Target, the delta subunit of a Pseudonocardia formate dehydrogenase (possibly a single domain of it): MKREESSIPTNVRMANDLAPYVRHFPAAVAHVELAEYLRRYWDSRMRLALFAQIDADQSGSDPLVLAAVALLRGQGTSLPDGP

Starting binder, a nanobody: QVQLVESGGGLVQAGGSLRLSCAVSGRTLNIVSVGWFRQAPGKEREFVATIYWSSGRTLYADSVKGRFTISRDTAKNMVFLQMNSLKIEDTALYYCAVRQAVFSGGGSPSGAKIYWGQGTQVTVSS

The two are predicted to dock like this:
Amino acid sequence: MKREESSIPTNVRMANDLAPYVRHFPAAVAHVELAEYLRRYWDSRMRLALFAQIDADQSGSDPLVLAAVALLRGQGTSLPDGP
Amino acid sequence: QVQLVESGGGLVQAGGSLRLSCAVSGRTLNIVSVGWFRQAPGKEREFVATIYWSSGRTLYADSVKGRFTISRDTAKNMVFLQMNSLKIEDTALYYCAVRQAVFSGGGSPSGAKIYWGQGTQVTVSS
């Protein structure tokens, strides 16, 4: 238990490390910003590995990461937009 | 480093219109999004609108949807917020914010940074 961060899968840990960079936004926006980052700057291999690692065990994941991944994977993979 | 210069704030009557501008300069590669936030006295900073740089997609707070329009000029690295049908509750200090991806020395995405402007005051009078 005291080594939870060292036992966190690599892609989950990398995604958790992004959460501070979006925390200035309200939560409803922060997860959209994080999802757009992952869509734009992580390749499909990195995203699929993240999904598999979360599916195996969610307990090491930041809530913003879980919300962003749900957005990326859910309902046709669309993010909210205005156009 | 990224520098932000906001302009276009002022005093306007309710029902009127105002256009805010944000000029983004300096190290401007890998912009994820540029957005507007606002803070009224005694309230927490609230999201207003954002535009995603590569796709052009926009996102609006429910309180401004249909009245405000965010747009961009990628050639000039400028973002605009057109505010129509202004209400007294729109009175706030409006901040431009830029989120930029950061890469490690090997070219892998390793984080993001957010840069804030100093804000421009919008005051809506009855």

The site is mostly helical, including target residues L18, Y21, V29, V32, E33, E36, Y37 and Y41, with loops contributing H24, F25, P26 and W42. Nanobody residues are numbered sequentially, not by an antibody scheme. Every structure and outcome here is a computed prediction, with no binding measurement behind it. The starting design, which the modelling cannot place reliably on the target, serves as the current lead going in.

## Round 1: S55N

What does S55N in CDR2 do? It is predicted to be neutral. The new amide only grazes target E36 and R39, apparently too little to matter, and the edit is dropped.

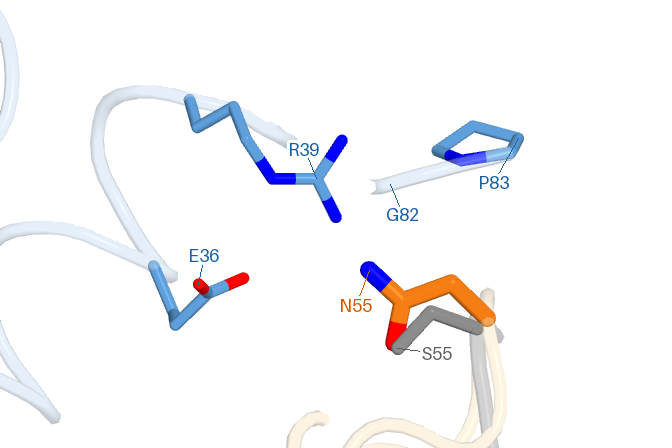
S55N near target E36 and R39, with the old side chain gray, the new one orange and target residues blue. The close-ups each come from a single predicted structure, whose polar contacts are dashed; a bond that most other predictions lack is treated as absent in the text.

## Round 2: S33K

How does S33K in CDR1 fare? Predicted affinity falls. A small hydroxyl gives way to a long, positive side chain, but neither design has a dependable pose, so contacts cannot say why. Serine stays.

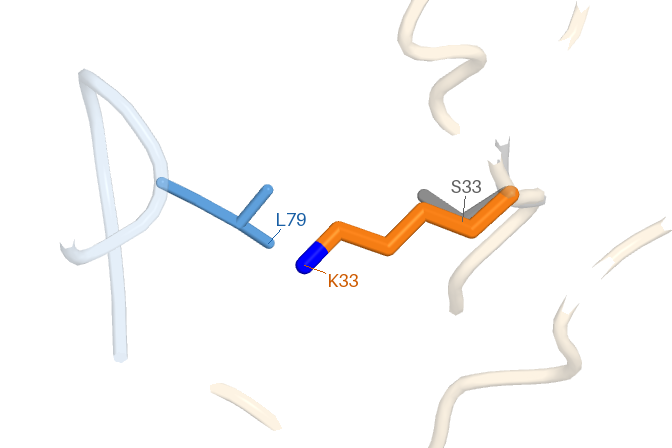
S33K with target L79, the old binder laid onto the new pose.

## Round 3: Y52I+V102L+I114R

What follows from Y52I+V102L+I114R, spanning CDR2 and CDR3? The combination is predicted to be deleterious and is discarded. The binder's placement remains uncertain, and no single edit can be blamed.

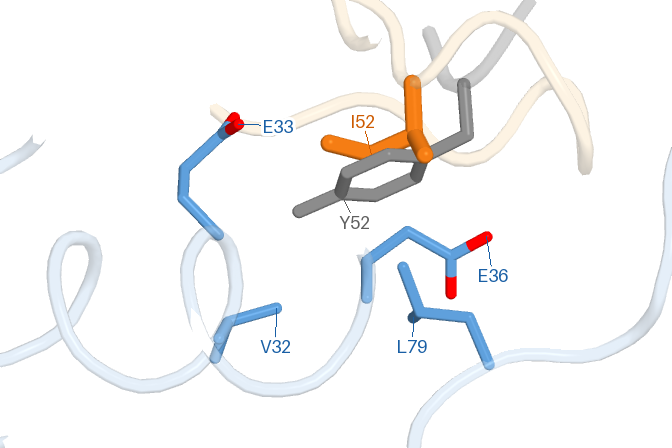
Y52I with target V32, E33, E36 and L79.

## Round 4: Y52F

What about Y52F alone? Predicted affinity rises sharply, making this the current lead. A well-defined pose emerges, with binder F52 resting against target V32, E33 and E36. Only a hydroxyl has gone, which suggests that this patch suits a nonpolar group. Even glutamates offer hydrocarbon stems to lie against.

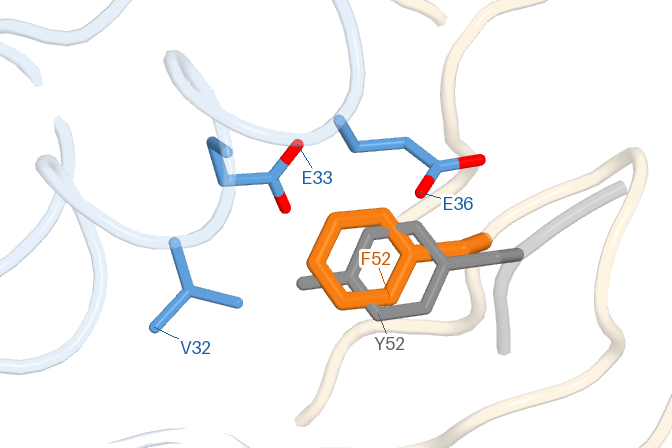
Y52F with target V32, E33 and E36.

## Round 5: S33D

How does S33D in CDR1 compare? It is predicted to be strongly deleterious. In the current lead, binder S33 hydrogen-bonds to target E33, whereas the variant has no reliable pose. Aspartate probably removes a donor and sets one negative charge against another. Lysine also did poorly, so size may matter as well as charge. Serine stays.

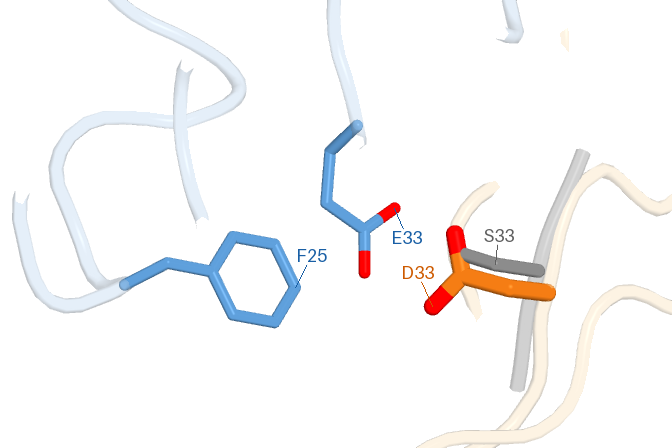
S33D with target F25 and E33.

## Round 6: S55Y+L59D+K113R

What happens with S55Y+L59D+K113R, in CDR2 and CDR3? Predicted affinity falls steeply, and the set is rejected. Binder S55 and K113 only brush target E36 and Y21 respectively, but L59 sits against target V29 and V32. Putting a charge on those valines could explain why the pose becomes uncertain, though L59D is not tested alone.

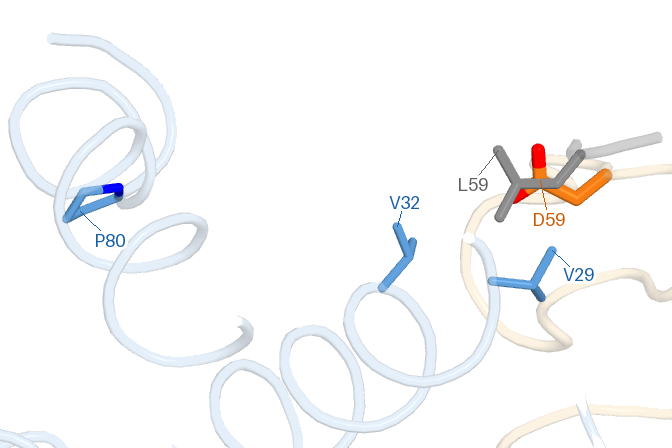
L59D with target V29, V32 and P80.

## Round 7: S110R

What does S110R in CDR3 bring? A fall in predicted affinity, so it is not kept. Serine skims target Y37, and arginine adds only a light touch on target L18. Binder R99 also loses its hydrogen bond to the backbone of target E33. The larger, charged side chain may disturb the loop without finding a partner.

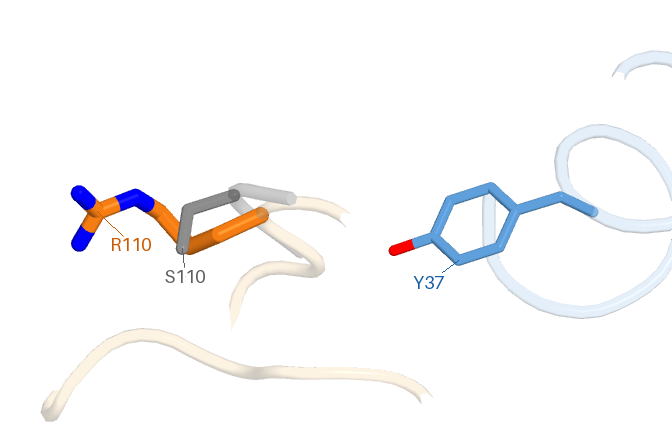
S110R with target Y37.

## Round 8: F52M+S55A+V102L

How does F52M+S55A+V102L, in CDR2 and CDR3, turn out? It is predicted to be beneficial and becomes the current lead. Binder M52 covers target V32, E33 and E36 as phenylalanine did, so an aromatic ring seems unnecessary. Binder A55 grazes target R39 as well as E36, and L102, like the valine before it, just reaches target Y37. Such similar contacts neither explain the gain nor single out an edit.

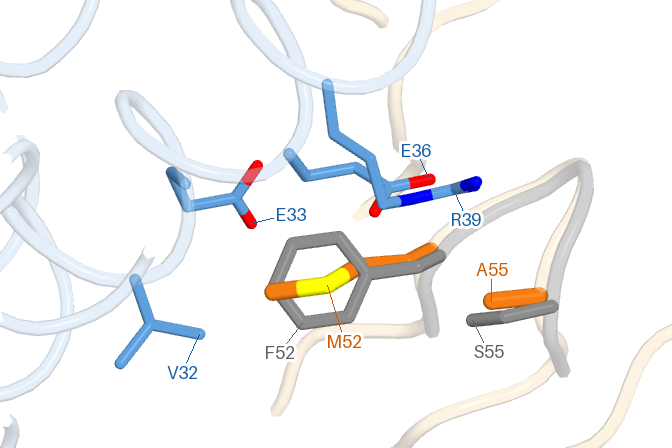
F52M+S55A with target V32, E33, E36 and R39.

## Round 9: K113V

What is the effect of K113V in CDR3? Predicted affinity falls, and lysine stays. Both side chains make only marginal contact with target Y21, but binder M52 loses target V32 and binder R99 loses target H24. The cost may be indirect, with the branched valine altering how the loop sits.

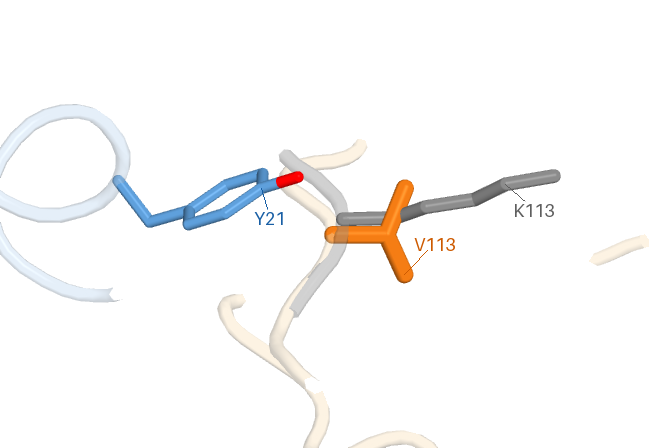
K113V with target Y21.

## Round 10: G111V

And G111V, also in CDR3? This edit is predicted to be deleterious and is set aside. The backbone hydrogen bond to target Y37 survives, so the contacts offer no explanation. Glycine may permit a loop shape or a close approach that valine strains.

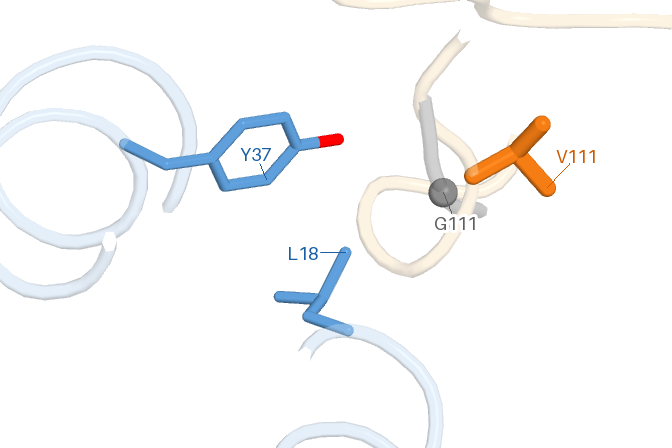
G111V with target L18 and Y37.

## Round 11: R57L

Where does R57L in CDR2 leave the design? Predicted affinity falls a long way, so arginine remains. Binder R57 lies only loosely against target V32, L71 and L79, yet with leucine the binder can no longer be placed with confidence. Those faint contacts do not account for so large a loss, and hydrophobic neighbours are no guarantee that leucine will suit.

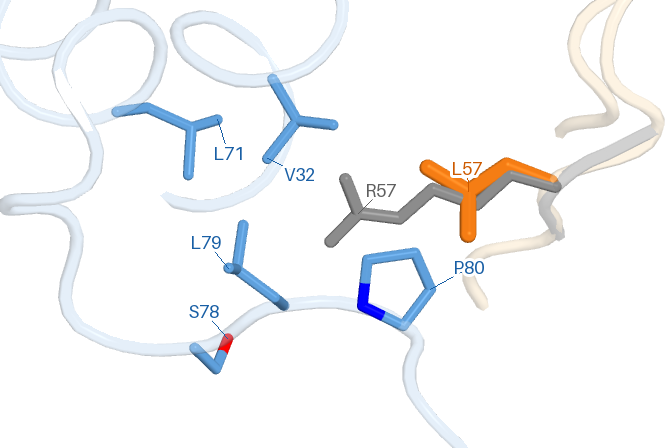
R57L with target V32, L71 and L79, the variant laid onto the earlier design's pose.

## Round 12: R99L

What does R99L in CDR3 do? It is predicted to be strongly beneficial, and the variant takes over as the current lead. Binder R99 lies against target V22, H24, F25 and E33, with a salt bridge to E33 and a hydrogen bond to its backbone. Leucine gives up those bonds and nestles against target Y21 and E33.

The surrounding interface adjusts. Binder V32 gains target E36, binder A112 gains target Y37, and framework R45 hydrogen-bonds to target H24. Binder N30 loses its backbone hydrogen bond to target Y41, while binder M52 and I114 lose target V32 and Y21 respectively. Burying arginine plausibly costs more than its salt bridge repays, and a compact nonpolar side chain may let its neighbours settle better.

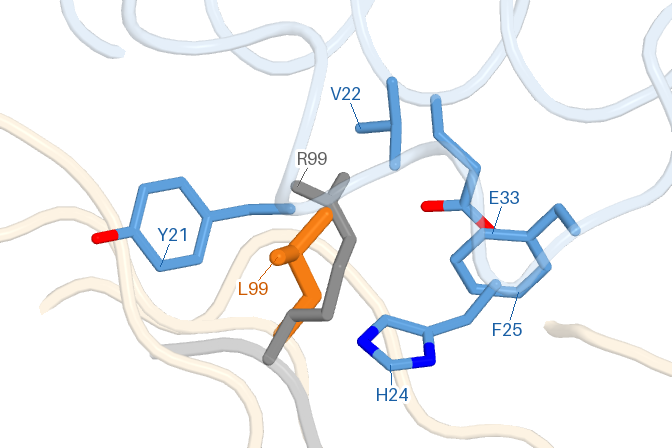
R99L with target Y21, V22, H24, F25 and E33.

## Round 13: R57P+T58I+L102W

What comes of R57P+T58I+L102W, in CDR2 and CDR3? Predicted affinity falls, and none is kept. Binder position 57 trades a faint contact with target D81 for one with target V32, position 58 makes no lasting contact either way, and W102 still only skims target Y37. Binder S54 gains target E36 and R40, and P109 gains target Y37, but the bond from binder R45 to target H24 disappears. Losing R57 may contribute, given round 11, though the edits cannot be separated.

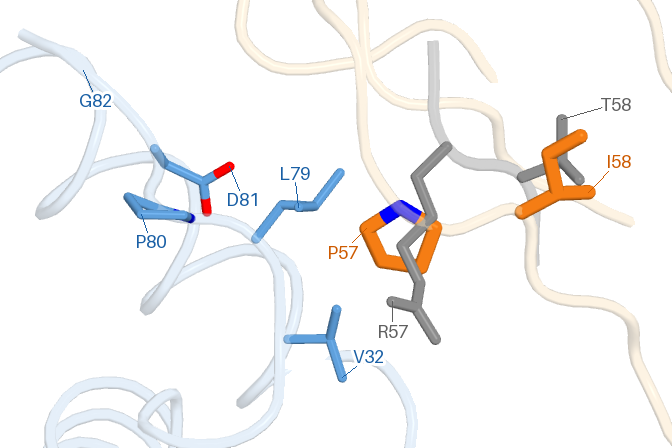
R57P+T58I with target V32, L79 and D81.

## Round 14: N30D+A101G+A112G

How does N30D+A101G+A112G, in CDR1 and CDR3, perform? The trio is predicted to be highly deleterious and is dropped. Binder A101 fits against target Y37 and Y41, and A112 against target Y21 and Y37, whereas the glycines merely brush Y37 and Y21 respectively. Binder D30 makes a backbone hydrogen bond to target Y41 in place of asparagine's packing.

The pose shifts: binder M52 and P109 gain contacts, but R45 loses target H24 and L59 loses target V29. The missing methyl groups are a likely cause, though no edit is isolated.

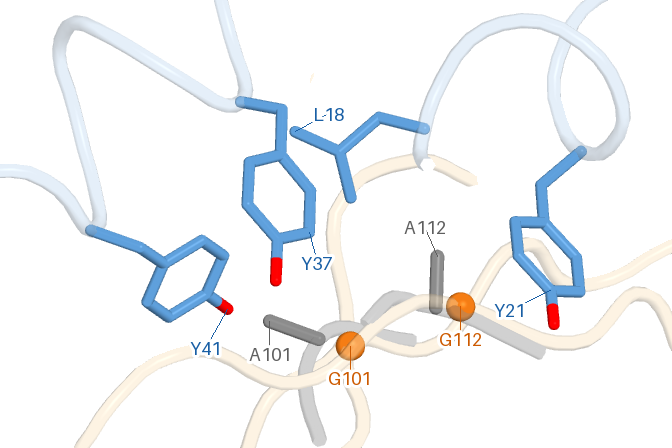
A112G+A101G with target L18, Y21, Y37 and Y41.

## Round 15: S33G

What does S33G in CDR1 change? Predicted affinity falls, so serine is retained. Glycine has no hydroxyl to bond with target E33, and a new hydrogen bond from binder S54 to target R40 does not compensate. Together with the lysine and aspartate results, this suggests a need for a small, uncharged donor.

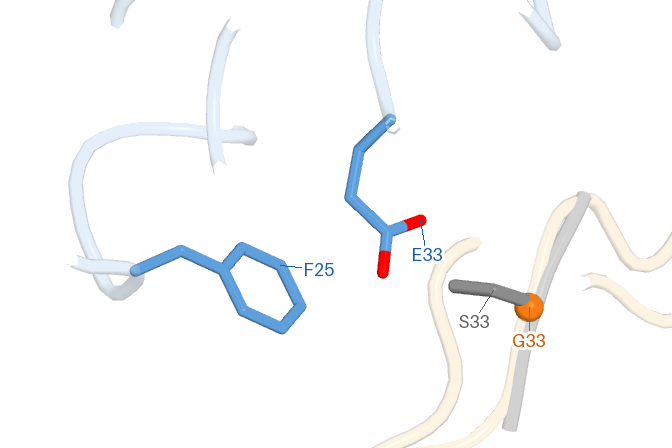
S33G with target F25 and E33.

## Round 16: A101I

What about A101I in CDR3? It is predicted to be very deleterious and is rejected. Alanine tucks against target Y37 and Y41, while isoleucine leaves the pose unresolved. The space probably fits a methyl group and little more, consistent with the poor showing of the glycine-containing variant.

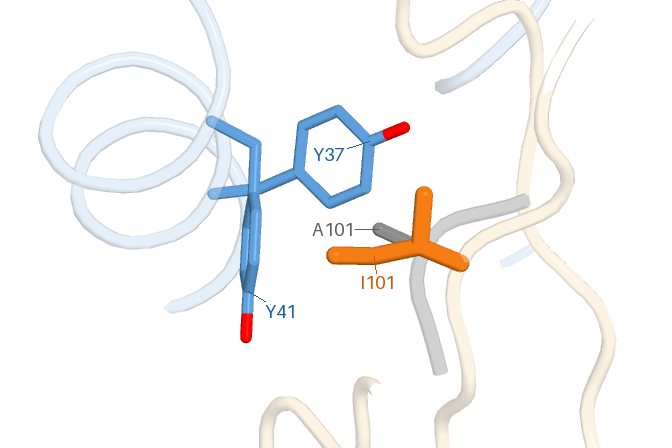
A101I with target Y37 and Y41.

## What the target wants

The best design overall comes from round 12 and carries Y52M+S55A+R99L+V102L. Its modelled interface is confident, and its predicted affinity is far above that of the start.

Final sequence: QVQLVESGGGLVQAGGSLRLSCAVSGRTLNIVSVGWFRQAPGKEREFVATIMWSAGRTLYADSVKGRFTISRDTAKNMVFLQMNSLKIEDTALYYCAVLQALFSGGGSPSGAKIYWGQGTQVTVSS

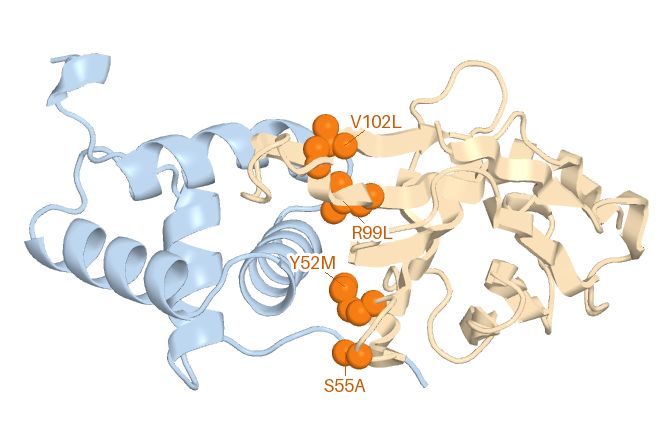
The whole final complex, with the target pale blue, the binder pale orange and side chains that differ from the start as orange spheres.

The predictions favor well-fitted nonpolar side chains along the target's helical surface: methionine or phenylalanine at binder position 52 against target E33 and E36, leucine at 99 against target Y21 and E33, and leucine at 59 over target V29 and V32. The target's tyrosines appear to suit small residues, namely binder A101, A112 and G111, whose backbone bonds to target Y37. Target E33 takes hydrogen bonds from the hydroxyls of binder S33 and T50.

Other contacts are modelled but never tested singly. Binder N30, I31, V32 and F103 gather around target Y41, and binder P109 meets target W42 and M46. Binder F37, R45, F47, I114 and W116 surround the target's H24–P26 loop.

The predictions argue against charge or glycine at binder position 33, tyrosine at 52, arginine at 99 or 110, and added bulk at 101 or 111. They also favor keeping binder R57 and K113, however slight their contacts look.